# Mutating a minibinder against a Mucilaginibacter DUF255 protein

The starting design is a 68-residue minibinder lying against a DUF255 domain-containing protein from Mucilaginibacter.

Target sequence: MKKLVLLICLSSLGLITGAKPDPVRFGNGINFTATTLAQSIRMAKEQKKLIFIDIYATWCAPCTMLKLRTFSSKKAGEFFNANFISLSLNGEEGEGLQLVRAYKLTAYPTMLILDSTGKPVIVTMGYMDAKTLIQFGKAGIEKSGQ

Starting design: DQPPLTREEAELFVATFREGLARGRGAVNKGFDLPSLAALYEVFADKDERQAFLSDEQLRQVRAYLAQ

Predicted structure:
């Protein structure tokens, strides 16, 4: 059992369970193109973008509303896809859990902006509509100095 | 511009919220506009559930909104 889990981890994402996480696009909204933190850092450096991370739980009602209403917004998509590599992680498993522990996160949803080296720029918690999420993204860009 | 939560969205929210309570973890109640909070208020079954989700300030605002 443990050795099979180790082999799956070497093959990395999407191969472990036969289930996602795969890159996810919410209609005309935000395109979550990265599936790991390492991939997001490489892509952010290559594309000269920041990193946006959504950390959620499947039982988190505000998290479900983010996915249903905010991440699907065309305006949020246009802004975030142009400026960020976006990554969505289940905070209860895998890298999401590692980030929850490392940053001592206490609630869901948590949204993070990292610079292209993986350094945290800003963090927030709670539901945001598309307008507020774009303001959060702009604040991250300003604080990063990019 | 986002419209208020629909009845179906509010029902999904409340069902998911109850699952979160059963797990002993809370989700952050922040960032919903007043019409959406009012929609959630009306779907919650009782006072205890409303108080578990909404702050005292939000409850006052929602009740005033619904009284219009």
């Amino acid at each position: 059992m443990k050795k099979l889990v180790l082999l799956i981890c070497l093959s990395s994402l999407g191969l472990i369970t036969g289930a996602k996480p795969d890159p996810v696009r919410f209609g005309n909204g935000i395109n979550f193109t990265a599936t790991t933190l390492a991939q997001s850092i490489r892509m952010a450096k290559e594309q000269k973008k920041l990193i946006f991370i959504d950390i959620y739980a499947t039982w988190c009602a505000p998290c479900t509303m983010l996915k249903l209403r905010t991440f699907s917004s065309k305006k949020a998509g246009e802004f975030f896809n142009a400026n960020f590599i976006s990554l969505s992680l289940n905070g209860e498993e895998g890298e999401g859990l590692q980030l929850v522990r490392a940053y001592k996160l206490t609630a869901y949803p948590t949204m993070l902006i990292l610079d292209s080296t993986g350094k945290p720029v800003i963090v927030t918690m709670g539901y945001m509509d598309a307008k507020t999420l774009i303001q959060f993204g702009k604040a991250g860009i300003e604080k990063s100095g990019q | 511009d986002q419209p208020p939560l629909t009845r179906e969205e509010a029902e999904l929210f409340v069902a998911t919220f109850r699952e979160g309570l059963a797990r002993g973890r809370g989700a952050v109640n922040k960032g919903f506009d007043l019409p959406s909070l009012a929609a959630l208020y009306e779907v919650f079954a009782d006072k205890d559930e409303r108080q578990a989700f909404l702050s005292d300030e939000q409850l006052r605002q929602v009740r005033a909104y619904l009284a219009q």

The binder's first helix runs along the target's W59 to R69 stretch, with binder F13 against A61, P62 and M65. The binder's N-terminal loop holds target R69, while the loop after the helix makes backbone hydrogen bonds to target Y108 and Y127.

All structures and binding changes here are computed by a predictive model, not measured. Each trial makes one mutation in the current lead, initially the starting design, and is compared with that lead.

## Trial 1: P to E at position 3

Binder P3, in the N-terminal loop, hydrogen-bonds through its backbone to target R69. With glutamate here, the design is predicted to bind worse. The bond survives and binder P4 adds another, so the contacts do not explain the loss.

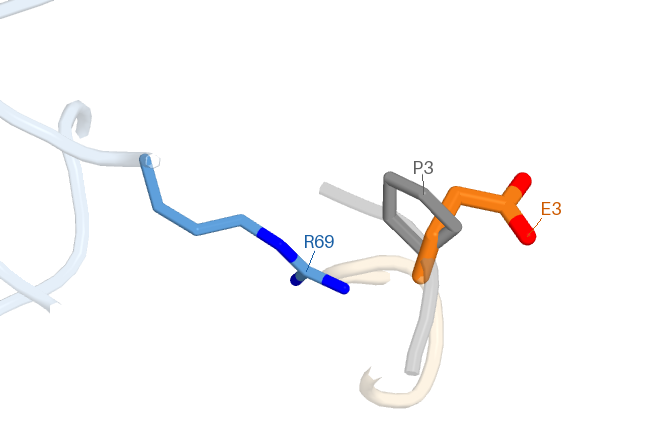
P to E at position 3 beside target R69, with the old side chain gray, the new one orange and target residues blue. Dashes in these pictures mark polar contacts in a single prediction; the text goes by what most predictions agree on, which may be fewer bonds.

## Trial 2: F to S at position 13

Binder F13, in the first helix, rests against target A61, P62 and M65. The serine variant is expected to be a much weaker binder. The model cannot place it reliably, probably because a small polar side chain leaves this nonpolar patch uncovered.

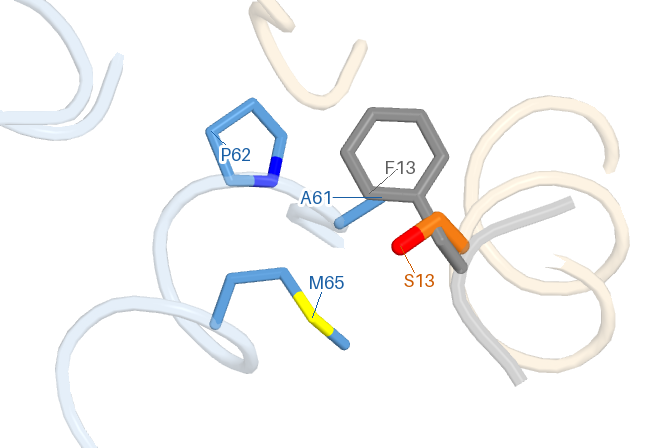
F to S at position 13, overlaid on the earlier pose, with target A61, P62 and M65.

## Trial 3: K to E at position 30

The loop residue K30 shares a backbone hydrogen bond with target Y127. Reversing its charge leaves predicted binding about the same. Glutamate keeps the bond, which needs no particular side chain.

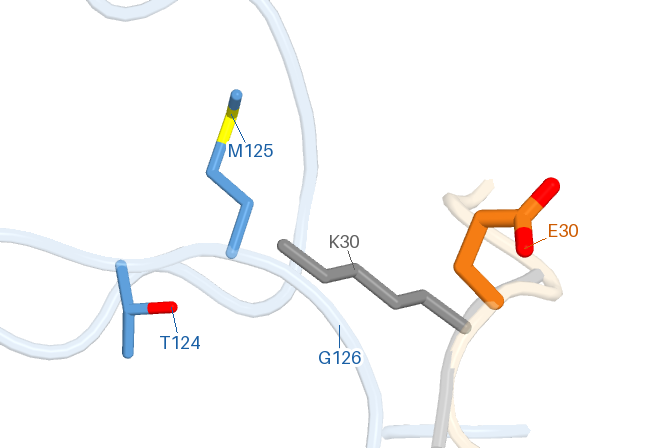
K to E at position 30 near target T124, M125 and G126.

## Trial 4: R to F at position 23

Binder R23, in the first helix, lies against target W59. Phenylalanine comes out behind in the prediction, and its placement is uncertain. A rigid ring may be unable to follow the tryptophan surface as a long, flexible arginine can.

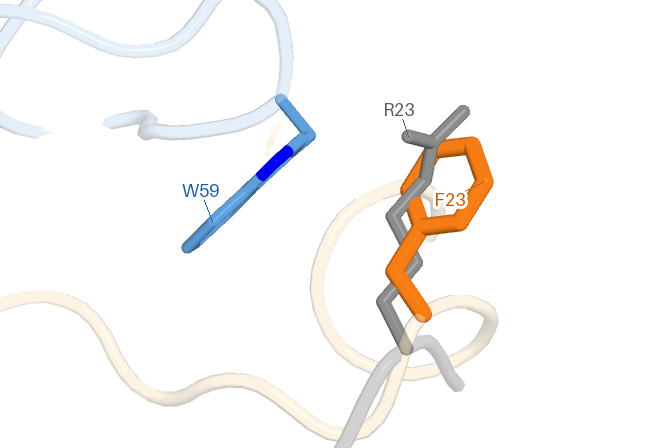
R to F at position 23 with target W59.

## Trial 5: Q to L at position 2

Binder Q2 hydrogen-bonds to target Y127 and the backbone of R69, and touches R69 and D129. With leucine, the design is predicted to bind far worse. No dependable pose emerges, perhaps because leucine's side chain cannot form hydrogen bonds to secure the N-terminus.

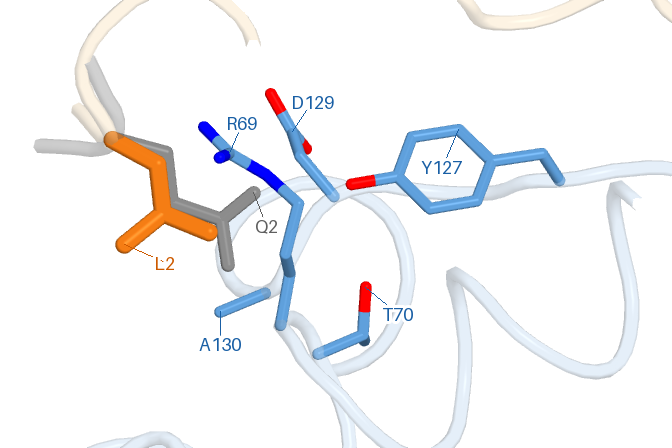
Q to L at position 2 among target R69, T70, Y127, D129 and A130.

## Trial 6: F to L at position 13

Leucine replaces the binder ring that covers target A61, P62 and M65. The variant is expected to be a weaker binder. The pose shifts, and L13 meets A61, T64, M65 and L68. Binder L5 gains M65, but the loop after the helix loses contacts with P62, G126 and Y127. A nonpolar side chain alone seems insufficient without the ring's shape.

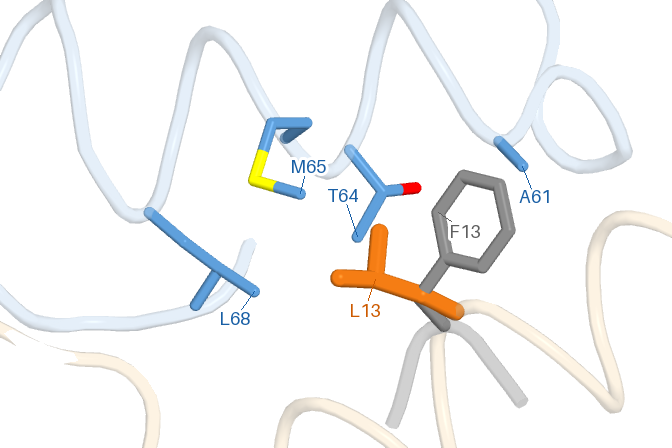
F to L at position 13, with the old binder overlaid on the new pose, beside target A61, T64, M65 and L68.

## Trial 7: F to Y at position 13

Tyrosine adds a hydroxyl to the same ring over target A61, P62 and M65. It comes out behind in the prediction. Y13 keeps all three neighbors, but binder F32 loses target P62. The hydroxyl may be awkward to fit on this nonpolar surface.

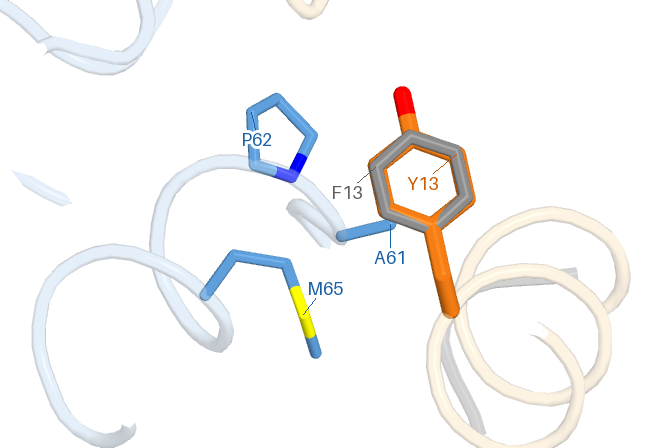
F to Y at position 13 with target A61, P62 and M65.

## Trial 8: F to Y at position 32

Binder F32, in the loop after the first helix, touches target P62, M65 and Y127. The tyrosine variant is predicted to bind better and becomes the current lead.

Y32 keeps M65 and Y127, while both it and binder F13 lose P62. Binder Q2 loses D129, and the salt bridge to target R69 passes from binder E9 to D33. The gain may come from this rearrangement, since no hydrogen bond from the new hydroxyl to the target appears.

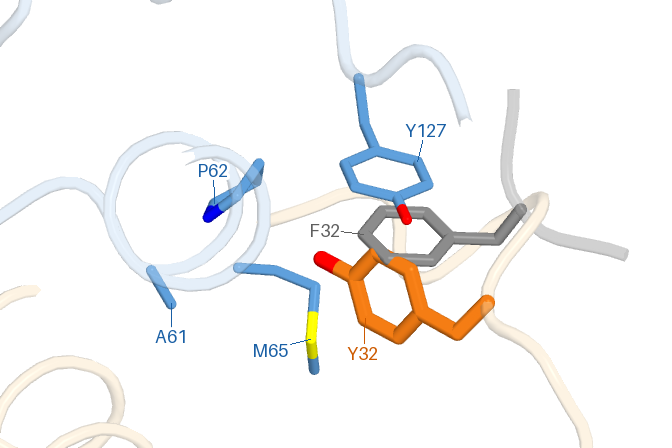
F to Y at position 32 with target A61, P62, M65 and Y127.

## Trial 9: L to Q at position 5

In the current lead, L5 of the N-terminal loop nestles against target L68 and R69. Glutamine falls far behind in the prediction, with no trustworthy placement. A polar amide probably suits L68 and the hydrocarbon stem of R69 poorly.

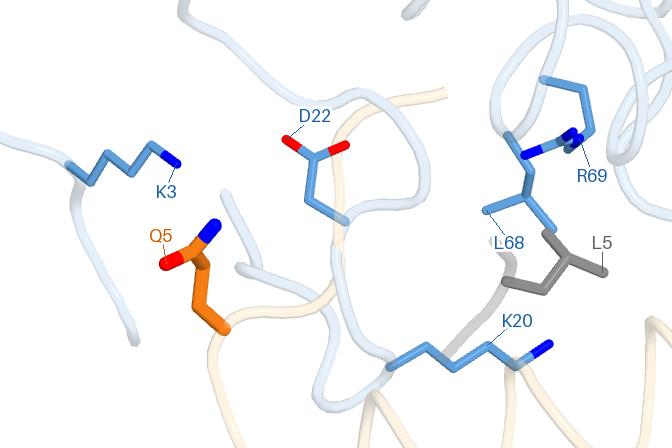
L to Q at position 5, overlaid on the earlier pose, with target L68 and R69 among the residues drawn.

## Trial 10: D to V at position 33

The binder's loop residue D33 forms a salt bridge with target R69. With valine, the design is expected to be a much weaker binder. Its pose is unresolved, plausibly because valine offers no negative charge to pair with the arginine.

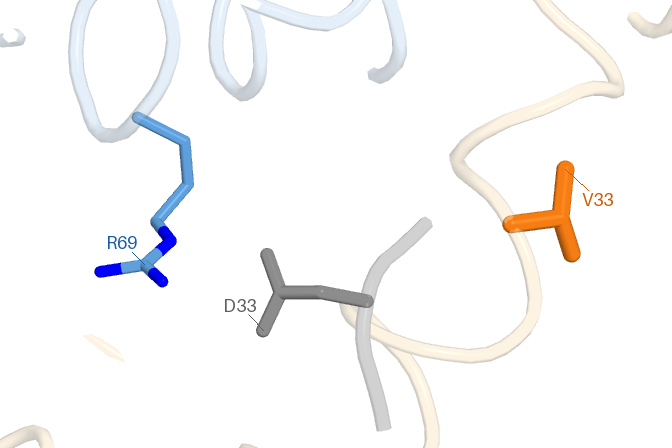
D to V at position 33, overlaid on the earlier pose, with target R69.

## Trial 11: E to V at position 19

Binder E19, in the first helix, leans on target W59. The valine variant is predicted to bind far worse. V19 still touches W59, so the contacts give no clear explanation. Glutamate's charge, reach or greater suitability for a helix could matter.

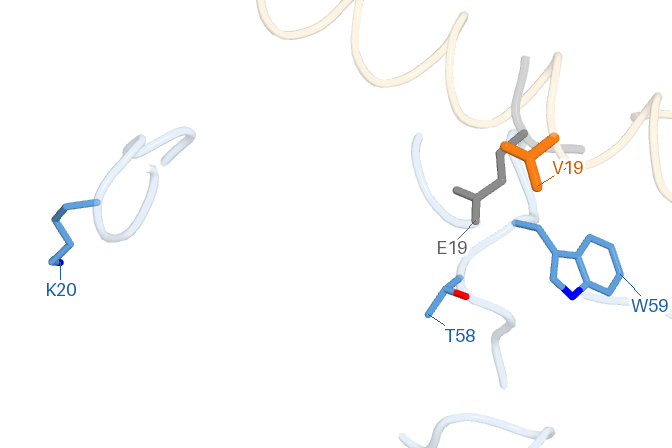
E to V at position 19 with target K20, T58 and W59.

## Trial 12: E to K at position 9

In the current lead, E9 of the first helix touches only target L68. Lysine comes out about level in the prediction. It keeps L68, and the binder's N-terminus gains contacts with target K75, D129 and A130. Losing the D33 salt bridge and binder A27's contact with P62 may offset those gains.

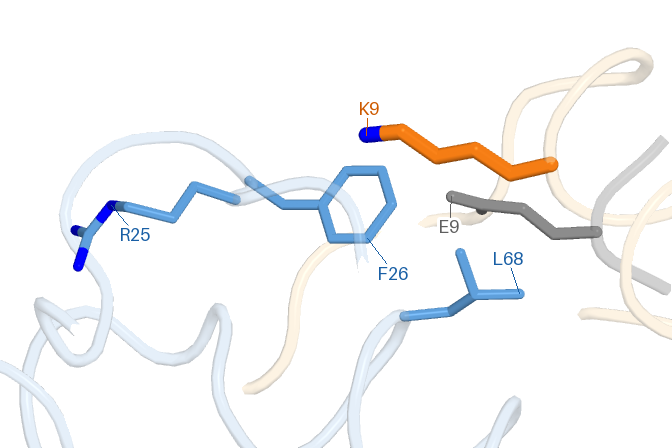
E to K at position 9 with target R25, F26 and L68.

## Trial 13: P to Y at position 3

Tyrosine replaces the binder proline whose backbone bonds to target R69. Predicted binding is essentially unchanged. The bond persists in a shifted pose, where binder T16 hydrogen-bonds to T64 and binder F17 reaches A61. Proline appears dispensable, although the glutamate result shows that the choice of replacement matters.

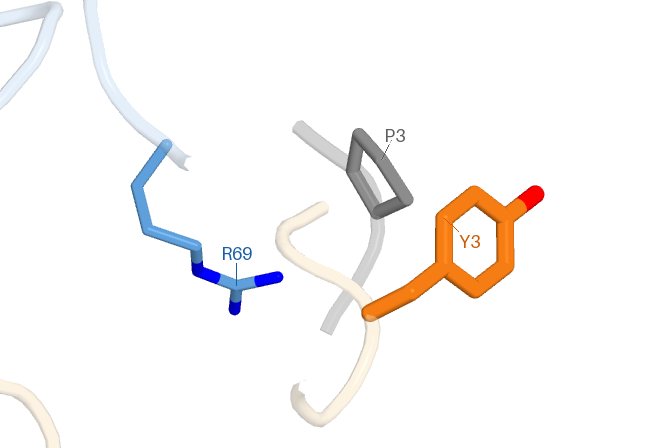
P to Y at position 3 with target R69.

## Trial 14: L to V at position 40

Binder L40, in the second helix, only grazes target M65. The valine variant is expected to be a stronger binder and is carried forward as the current lead. V40 remains just as peripheral, but binder F17 now meets target A61. The smaller side chain may act indirectly, letting the first helix settle against the target.

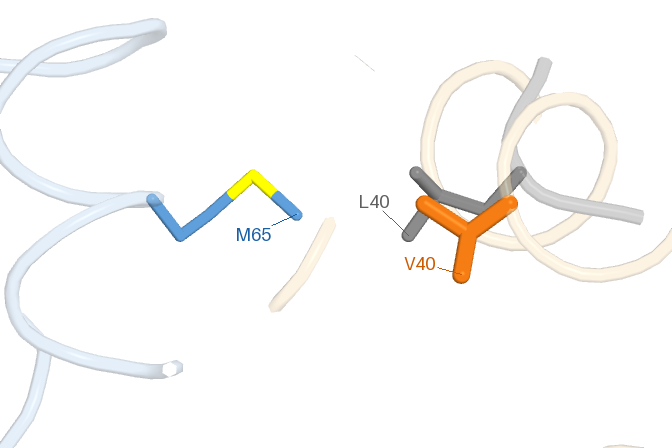
L to V at position 40 with target M65.

## Trial 15: E to Y at position 19

Tyrosine replaces the binder glutamate lying against target W59. It comes out far behind in the prediction. Y19 still meets W59, but binder A27 loses P62 and the D33 salt bridge to R69 disappears. Since both valine and tyrosine fare poorly, glutamate probably supplies something beyond simple contact.

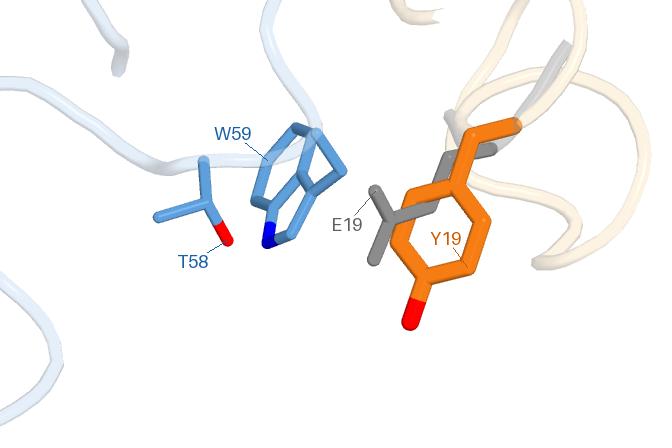
E to Y at position 19 with target T58 and W59.

## Trial 16: E to Q at position 9

Glutamine removes the charge from binder E9, which touches target L68. The design is predicted to bind better and becomes the current lead. Q9 keeps the same contact, so the cause is not evident. A neutral side chain may suit the nonpolar L68 better than either glutamate or lysine.

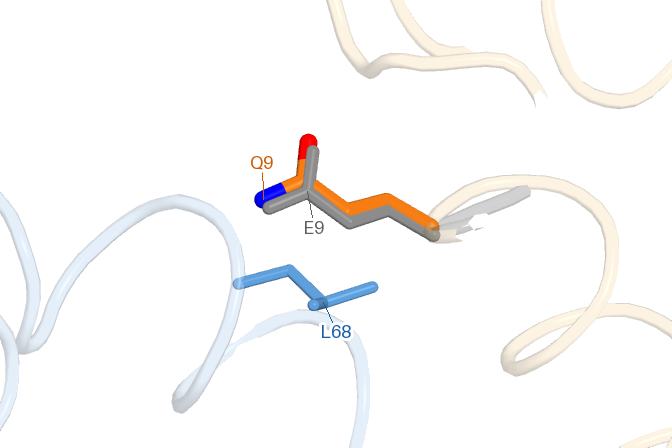
E to Q at position 9 with target L68.

## Trial 17: Y to W at position 32

Binder Y32 sits against target M65 and Y127. With tryptophan, the design is expected to be a much weaker binder, and the model finds no convincing arrangement. The double ring may be too bulky for a site that accepts phenylalanine and tyrosine.

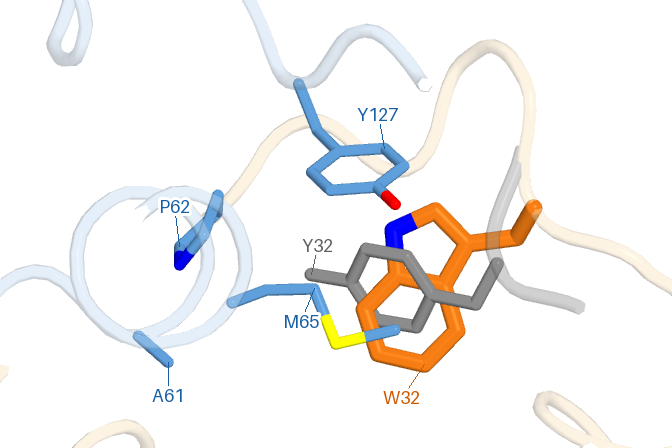
Y to W at position 32 with target A61, P62, M65 and Y127.

## The final design

The best design carries F to Y at position 32, L to V at position 40 and E to Q at position 9. It is predicted to bind far better than the starting design, with a confidently modelled interface.

Final sequence: DQPPLTREQAELFVATFREGLARGRGAVNKGYDLPSLAAVYEVFADKDERQAFLSDEQLRQVRAYLAQ

Binder T16 now hydrogen-bonds to target T64, S36 to R69, and Q2 to S72. The starting backbone bonds to target Y108 and Y127 are no longer seen.

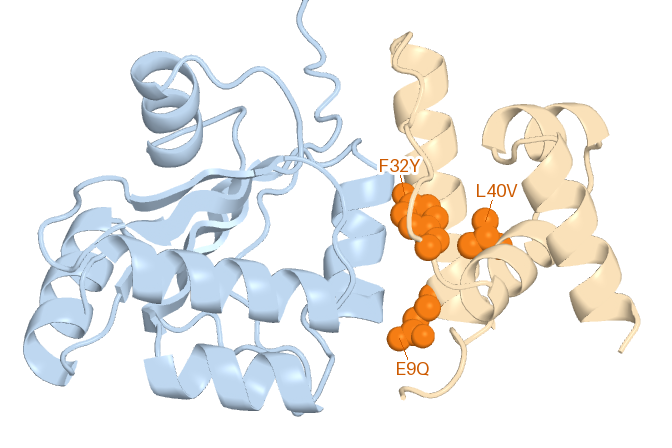
The final complex, with the target pale blue, the binder pale orange and the mutated side chains as orange spheres.

## What this target wants from a binder

The predictions favor nonpolar coverage of the target's A61 to L68 surface: phenylalanine at binder position 13, leucine at 5, and a single aromatic ring, preferably tyrosine, at 32. Around target R69 they favor polar partners, with glutamine at binder position 2 and aspartate at 33. Beside target W59, they favor keeping the binder's long, charged E19 and R23. At the margins, neutral glutamine is preferred at position 9 and the smaller valine at 40, while position 30 tolerates charge reversal.

The predictions argue against shrinking F13 or adding a hydroxyl to it, making position 5 polar, enlarging position 32 to tryptophan, or placing glutamate at 3. They also disfavor trading the polar residues at 2, 19, 23 and 33 for the hydrophobic or aromatic ones tried here.